# Designing a nanobody against a TNase-like protein

The target is a TNase-like domain-containing protein from Alphaproteobacteria.

Target sequence: MSLFTYRARLSETSKTHPIYDADTVRLVADLGFGLLSELGPCRLYGIDAPEMRGADRPAGIAARDFLRALIAPGQWFTIRTFRDEKGKYGRYLCEIILADGTNVNELLVESGHAVTREY

Starting nanobody, numbered sequentially along the chain: QVQLVESGGGVVQAGGSLRLSCAASGSTDSIKTMAWYRQAPGNVRRLVAAIVIKRNRKNYEDSVRGRFTISRDNAENTVSLQMNSLKPEDTAIYYCNVWSLSGSGKKITDSWGQGTQVTVSS

All structures and binding outcomes here are computed predictions rather than experimental measurements.

## CDR2 and the helix around target Glu110

Problem: If we introduce R55Y into CDR2 of the starting nanobody, our baseline, does predicted binding go down?

Solution: Yes, it drops sharply. Binder Arg55 forms salt bridges with Glu106 and Glu110, one turn apart on a target helix. Tyrosine has no positive charge to offer them, which may explain why the variant cannot be docked with confidence. Arg55 stays.

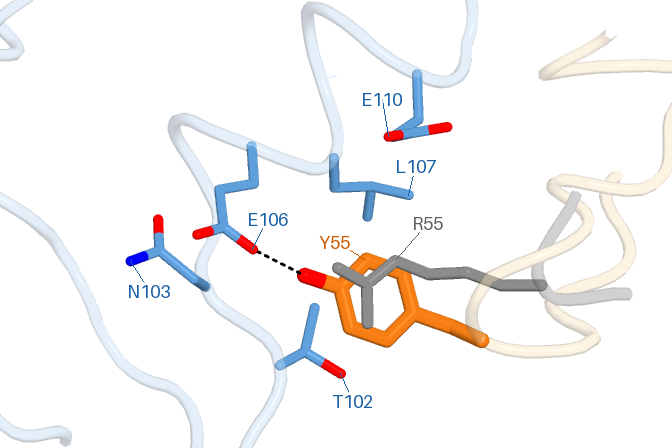
R55Y near target Glu106, Leu107 and Glu110, with the old side chain in gray, the new one in orange and target residues in blue. These views use one predicted model apiece and draw its polar contacts as dashes; a bond that most other predictions lack is treated as absent in the text.

Problem: Would V52S count as an affinity-maturing mutation?

Solution: No, it severely erodes predicted affinity. Binder Val52, in CDR2, nestles against target Phe66, Leu107, Glu110 and Ser111, where two helices meet. Smaller, polar serine probably covers this largely hydrophobic patch poorly, and no reliable binding mode emerges. The baseline keeps valine.

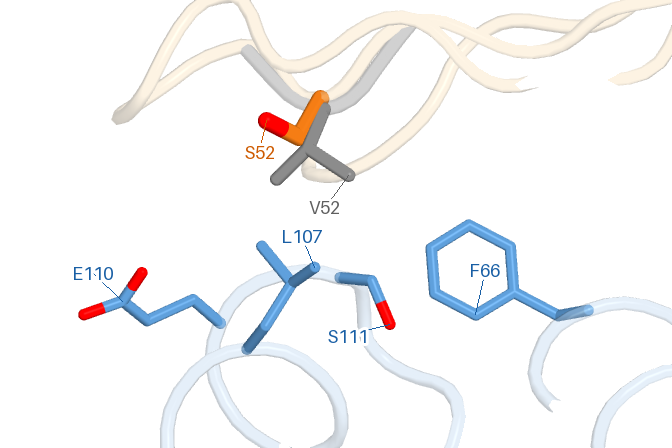
V52S laid onto the earlier design's pose, beside target Phe66, Leu107, Glu110 and Ser111.

## CDR3, CDR1 and the loop around target Gly112

Problem: Would you keep the I108H design or drop it?

Solution: Keep it; predicted binding improves, and this becomes the baseline. Binder Ile108, in CDR3, lies against target Pro50 and the loop from Gly112 to Val115. The more polar histidine only grazes Pro50 and Gly112. Since it touches less of the target, the contacts do not explain the gain.

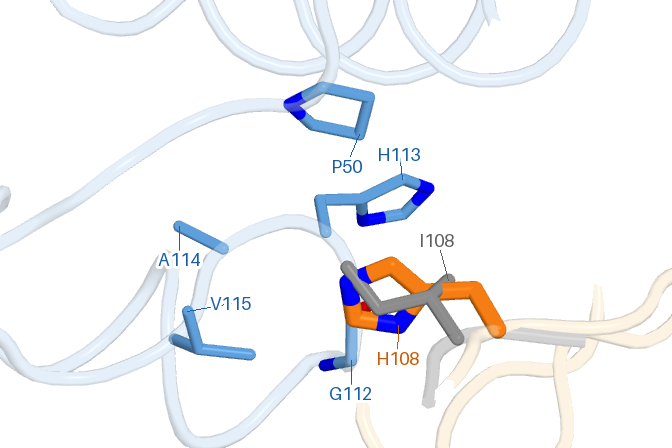
I108H beside target Pro50 and the loop from Gly112 to Val115.

Problem: Do K32R and T33S together make the binder stick better?

Solution: No, predicted binding gets worse, so neither is kept. In CDR1, Arg32 rests on target Ser111 and Gly112 just as lysine does. Ser33 preserves threonine's hydrogen bond to the target Ser111 backbone but, lacking a methyl group, packs against Ser111 instead of His113. Either mutation could be responsible.

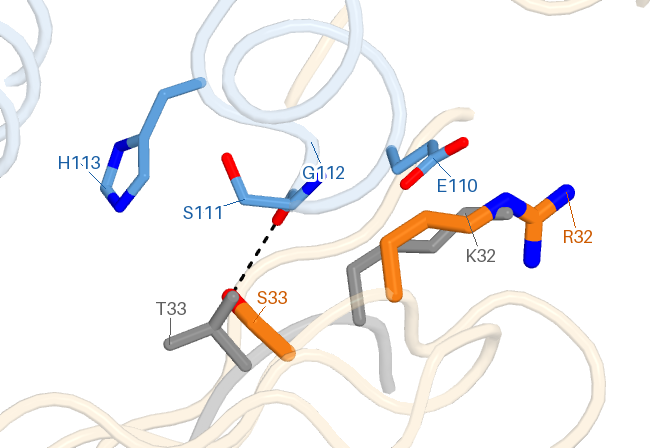
K32R and T33S near target Glu110, Ser111, Gly112 and His113.

Problem: How does the D110A design compare with the baseline in affinity?

Solution: It is predicted to fall short and is set aside. Neither aspartate nor alanine at binder position 110, in CDR3, touches the target consistently. The aspartate might help shape its own loop, but the contacts give no explanation.

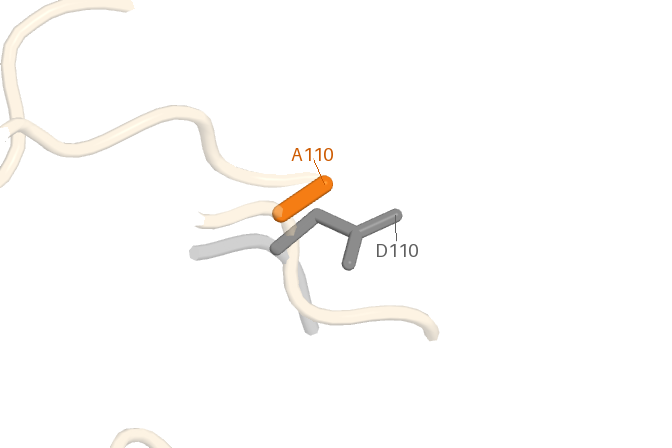
D110A in the binder, with no target residue close enough to be drawn.

## CDR2 and CDR1 along the target helix

Problem: If we introduce R55Y now that the baseline carries His108, does predicted binding go down?

Solution: Yes, it drops, and Arg55 is retained. This time the model places the binder's tyrosine against target Leu107 and Glu110. That packing apparently cannot repay the loss of arginine's salt bridges to target Glu106 and Glu110.

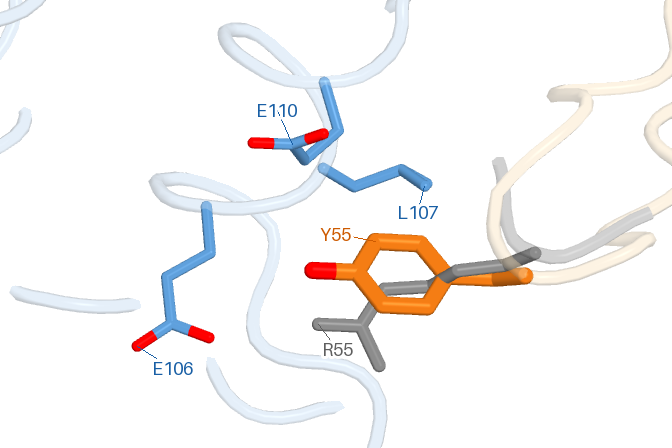
R55Y beside target Glu106, Leu107 and Glu110.

Problem: Would K32T with V52T mature the binder's affinity?

Solution: No, predicted affinity erodes badly, and both are discarded. Binder Thr32 gains a hydrogen bond to the target Ser111 backbone but gives up lysine's contact with Gly112. Binder Thr52, valine-shaped but polar, keeps target Ser111 while losing Phe66, Leu107 and Glu110. The salt bridge from binder Lys54 to target Glu110 also goes. A hydroxyl in the hydrophobic patch is a plausible cause, though neither mutation is tested alone.

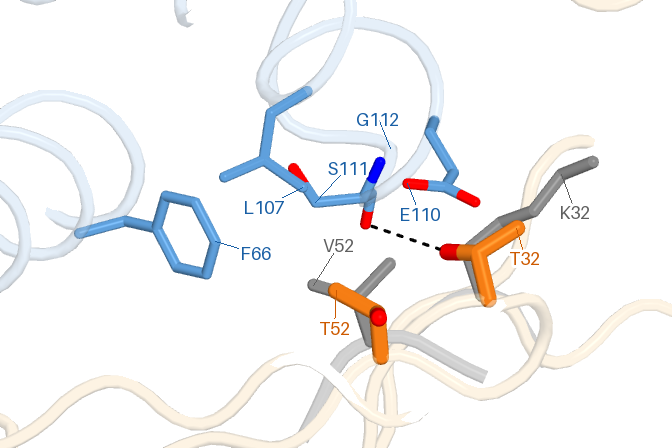
K32T and V52T near target Phe66, Leu107, Glu110, Ser111 and Gly112.

## The CDR3 loop

Problem: Would you keep the H108K design or drop it?

Solution: Either would do, as predicted binding hardly shifts; the baseline keeps His108. The binder's long, flexible lysine reaches target Ala59 in place of histidine's light touch on Pro50 and Gly112. This suggests that the position does not depend on those particular contacts.

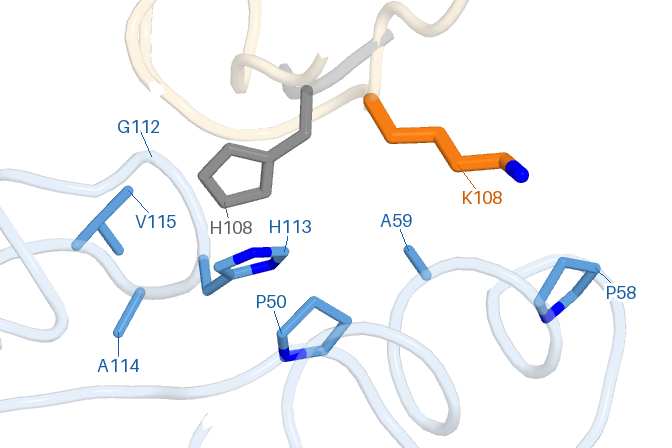
H108K near target Pro50, Ala59 and Gly112.

Problem: Does pairing S102D with H108I help the binder hold the target?

Solution: No, modelled binding weakens, and the pair is dropped. Binder position 102 has no lasting target contact as serine or aspartate. The restored Ile108 packs against target Gly112, while histidine brushes Pro50 and Gly112. Undoing the earlier I108H gain could account for the decline, but Asp102 may contribute.

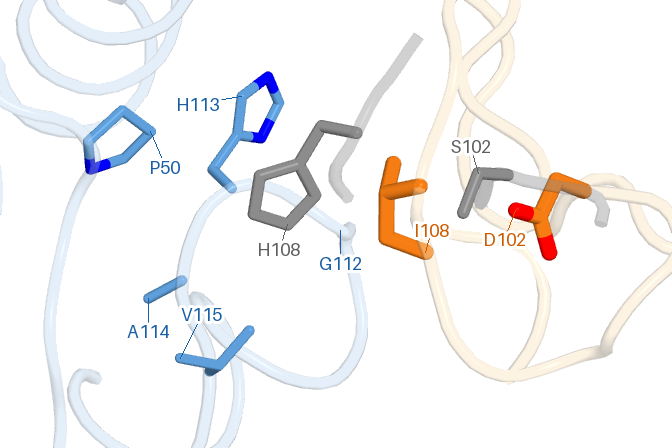
S102D and H108I, shown with target Pro50 and Gly112 to Val115.

## CDR2 and the surface around target Phe66

Problem: Where does the V52M design stand against the baseline in affinity?

Solution: It falls far short in the prediction, so valine stays. Methionine touches the same target residues: Phe66, Leu107, Glu110 and Ser111. Elsewhere, binder Tyr37 gains contact with target Ala62 and binder Arg55 with target Leu107, but binder Lys54 loses its salt bridge to target Glu110. The longer side chain may shift CDR2, so hydrophobicity alone seems insufficient here.

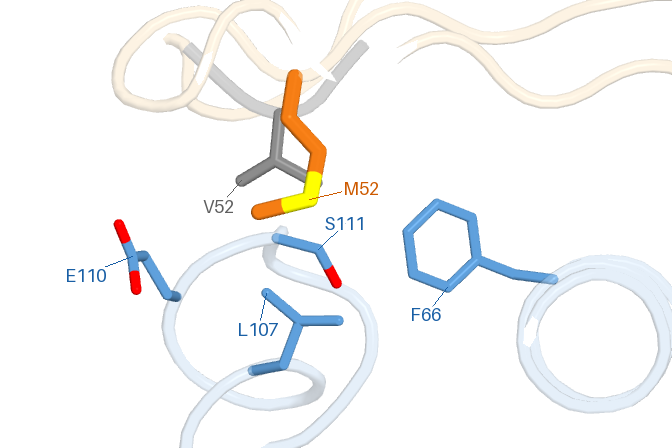
V52M beside target Phe66, Leu107, Glu110 and Ser111.

Problem: If we introduce R55Q, does predicted binding go down?

Solution: Yes, it drops, and the baseline is unchanged. The binder's glutamine lies against target Leu107 and Glu110 but, being neutral, cannot form arginine's salt bridges with Glu106 and Glu110. Together with the tyrosine designs, this points to positive charge as the useful feature at position 55.

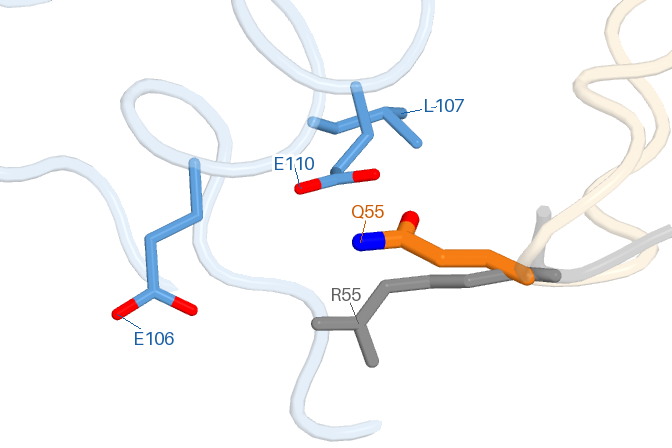
R55Q beside target Glu106, Leu107 and Glu110.

Problem: Would A50K be considered an affinity-maturing mutation?

Solution: No, computed affinity falls steeply, and alanine remains. Binder Ala50, in CDR2, sets its methyl group against the ring of target Phe66. Lysine probably brings too much bulk and charge to this spot, and the model finds no convincing placement for the variant.

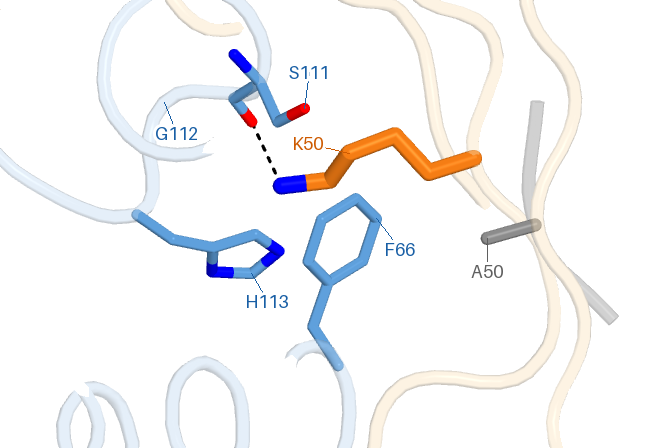
A50K near target Phe66, Ser111, Gly112 and His113.

Problem: Would you keep a design with N59D and H108Y, or drop it?

Solution: Drop it; predicted binding suffers greatly. In the baseline, binder Asn59 in CDR2 packs against target Phe66, and binder His108 skims target Pro50 and Gly112. The mutations put a negative charge by a hydrophobic ring and a larger aromatic group in CDR3. With no trustworthy complex to inspect, we cannot tell which does the harm.

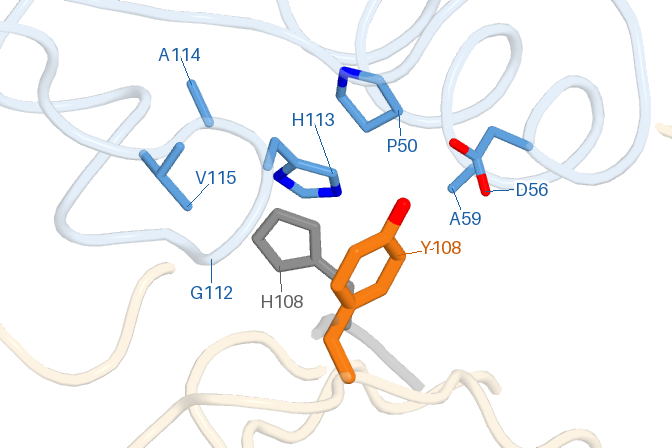
H108Y from the N59D and H108Y design, laid onto the earlier design's pose near target Pro50, Asp56, Ala59 and Gly112.

## CDR1 and CDR3 around target His113

Problem: Do T33S and W99F together make the binder stick better?

Solution: Yes, predicted binding improves, and both enter the baseline. Binder Ser33 keeps the hydrogen bond to the target Ser111 backbone, trading threonine's His113 contact for packing on Ser111. In CDR3, Phe99 retains tryptophan's contacts with target Ala59, Ala62 and His113 and adds Gly112.

The binder's framework Tyr37 now packs against target Ala62 and hydrogen-bonds to its backbone, while binder Asp110 meets target Ala59. The smaller side chains may let the surfaces settle closer, but neither mutation can be credited alone.

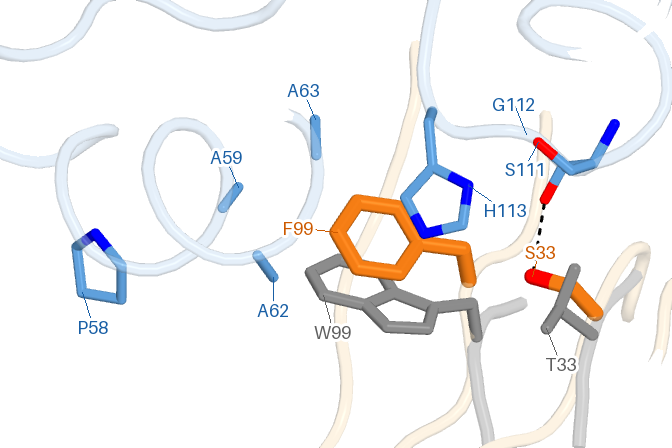
T33S and W99F near target Ala59, Ala62, Ser111, Gly112 and His113.

Problem: How does a design with S33G and F99H compare with the baseline in affinity?

Solution: It is predicted to fall well below it and is rejected. Binder Gly33, with no hydroxyl, loses the hydrogen bond and scarcely reaches target Ser111. Binder His99 keeps target Gly112 and His113 but loses Ala59 and Ala62, perhaps because a polar ring suits their methyl groups poorly.

Binder Tyr37 also loses its hydrogen bond to target Ala62, and binder Asp110 and Trp112 lose their packing on target Ala59 and Ala62, respectively. The two mutations' effects cannot be separated.

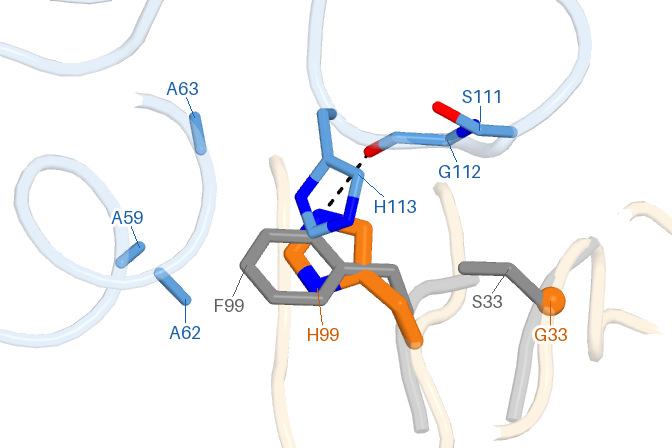
S33G and F99H near target Ala59, Ala62, Ser111, Gly112 and His113.

## CDR2 and the patch around target Leu107

Problem: If we introduce R57Y, does predicted binding go down?

Solution: No, it goes up, and Tyr57 joins the baseline. Binder Arg57, in CDR2, forms a salt bridge with target Asp100, hydrogen-bonds to Thr102 and packs against Thr102 and Leu107. Tyrosine keeps that packing, adds target Leu70 and hydrogen-bonds to Asp100. Its ring plausibly suits the leucines while its hydroxyl still serves the aspartate.

Binder Lys32 gains contact with target Glu110, and binder Asn59 packs against target Phe66 and hydrogen-bonds to its backbone. In exchange, binder Tyr37 leaves target Ala62, and binder Phe99 leaves target Ala59.

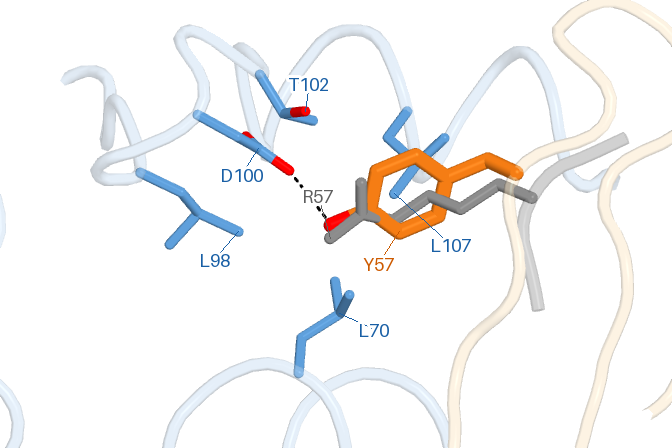
R57Y beside target Leu70, Asp100, Thr102 and Leu107.

Problem: Would V52L count as an affinity-maturing mutation?

Solution: No, predicted affinity erodes heavily, so Val52 stays. Leucine keeps target Leu107, Glu110 and Ser111 but loses Phe66. Binder Lys32 and Lys54 stop packing against target Glu110, and binder Arg55 loses its salt bridge to target Glu106. Binder Tyr37 and Phe99 regain their contacts with target Ala62 and Ala59, respectively, without making up the loss. As with methionine, extra bulk appears to unseat CDR2.

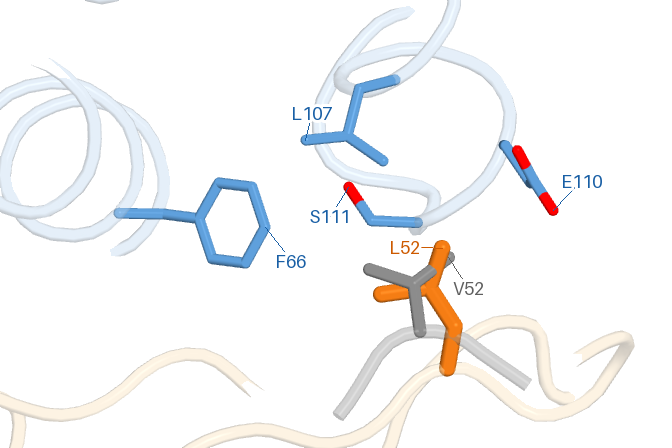
V52L beside target Phe66, Leu107, Glu110 and Ser111.

## The whole interface

The best design overall carries T33S, R57Y, W99F and I108H. It is predicted to bind far better than the starting nanobody, with a confidently modelled interface.

Final sequence: QVQLVESGGGVVQAGGSLRLSCAASGSTDSIKSMAWYRQAPGNVRRLVAAIVIKRNYKNYEDSVRGRFTISRDNAENTVSLQMNSLKPEDTAIYYCNVFSLSGSGKKHTDSWGQGTQVTVSS

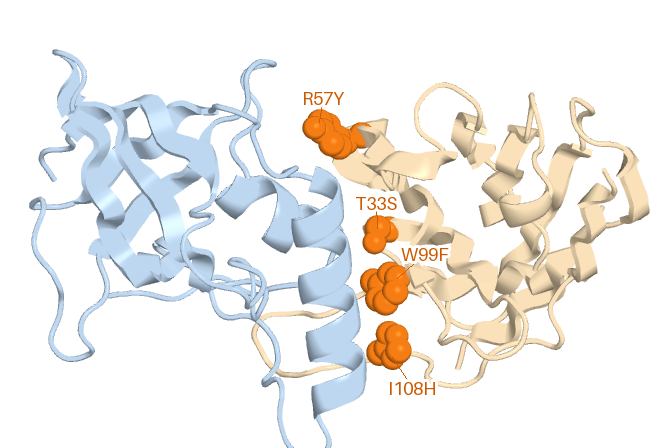
The final complex, with the target in pale blue, the binder in pale orange and side chains that differ from the start as orange spheres.

The predictions favor a close-fitting CDR2 over target Phe66 and the helix from Glu106 to Ser111. Binder position 52 calls for compact, hydrophobic valine, and position 50 favors small alanine over lysine. Positive charge suits the target's acidic pair, with binder Arg55 bridging Glu106 and Glu110 and binder Lys54 also pairing with Glu110. At position 57, tyrosine is preferred, covering target Leu70 and Leu107 while hydrogen-bonding to Asp100. Binder Asn59 hydrogen-bonds to the backbone of target Phe66 and Leu70.

Around target Ser111 to His113, the predictions favor Ser33 and Phe99 as a pair, supplying a small hydrogen-bonding side chain and a hydrophobic ring. Histidine is preferred to isoleucine at binder position 108, and lysine does about as well. The final model also has binder Leu101 against target Pro50 and the Gly112 loop, binder Lys106 paired with target Asp56, and binder Arg65 hydrogen-bonded to the backbone of target Ala69, though these positions are untested.

The predictions argue against polar or larger side chains at binder position 52, neutral replacements for Arg55, lysine at 50, and glycine at 33 combined with histidine at 99. They also favor keeping binder Asp110, whose replacement by alanine is costly even without a steady target contact to lose.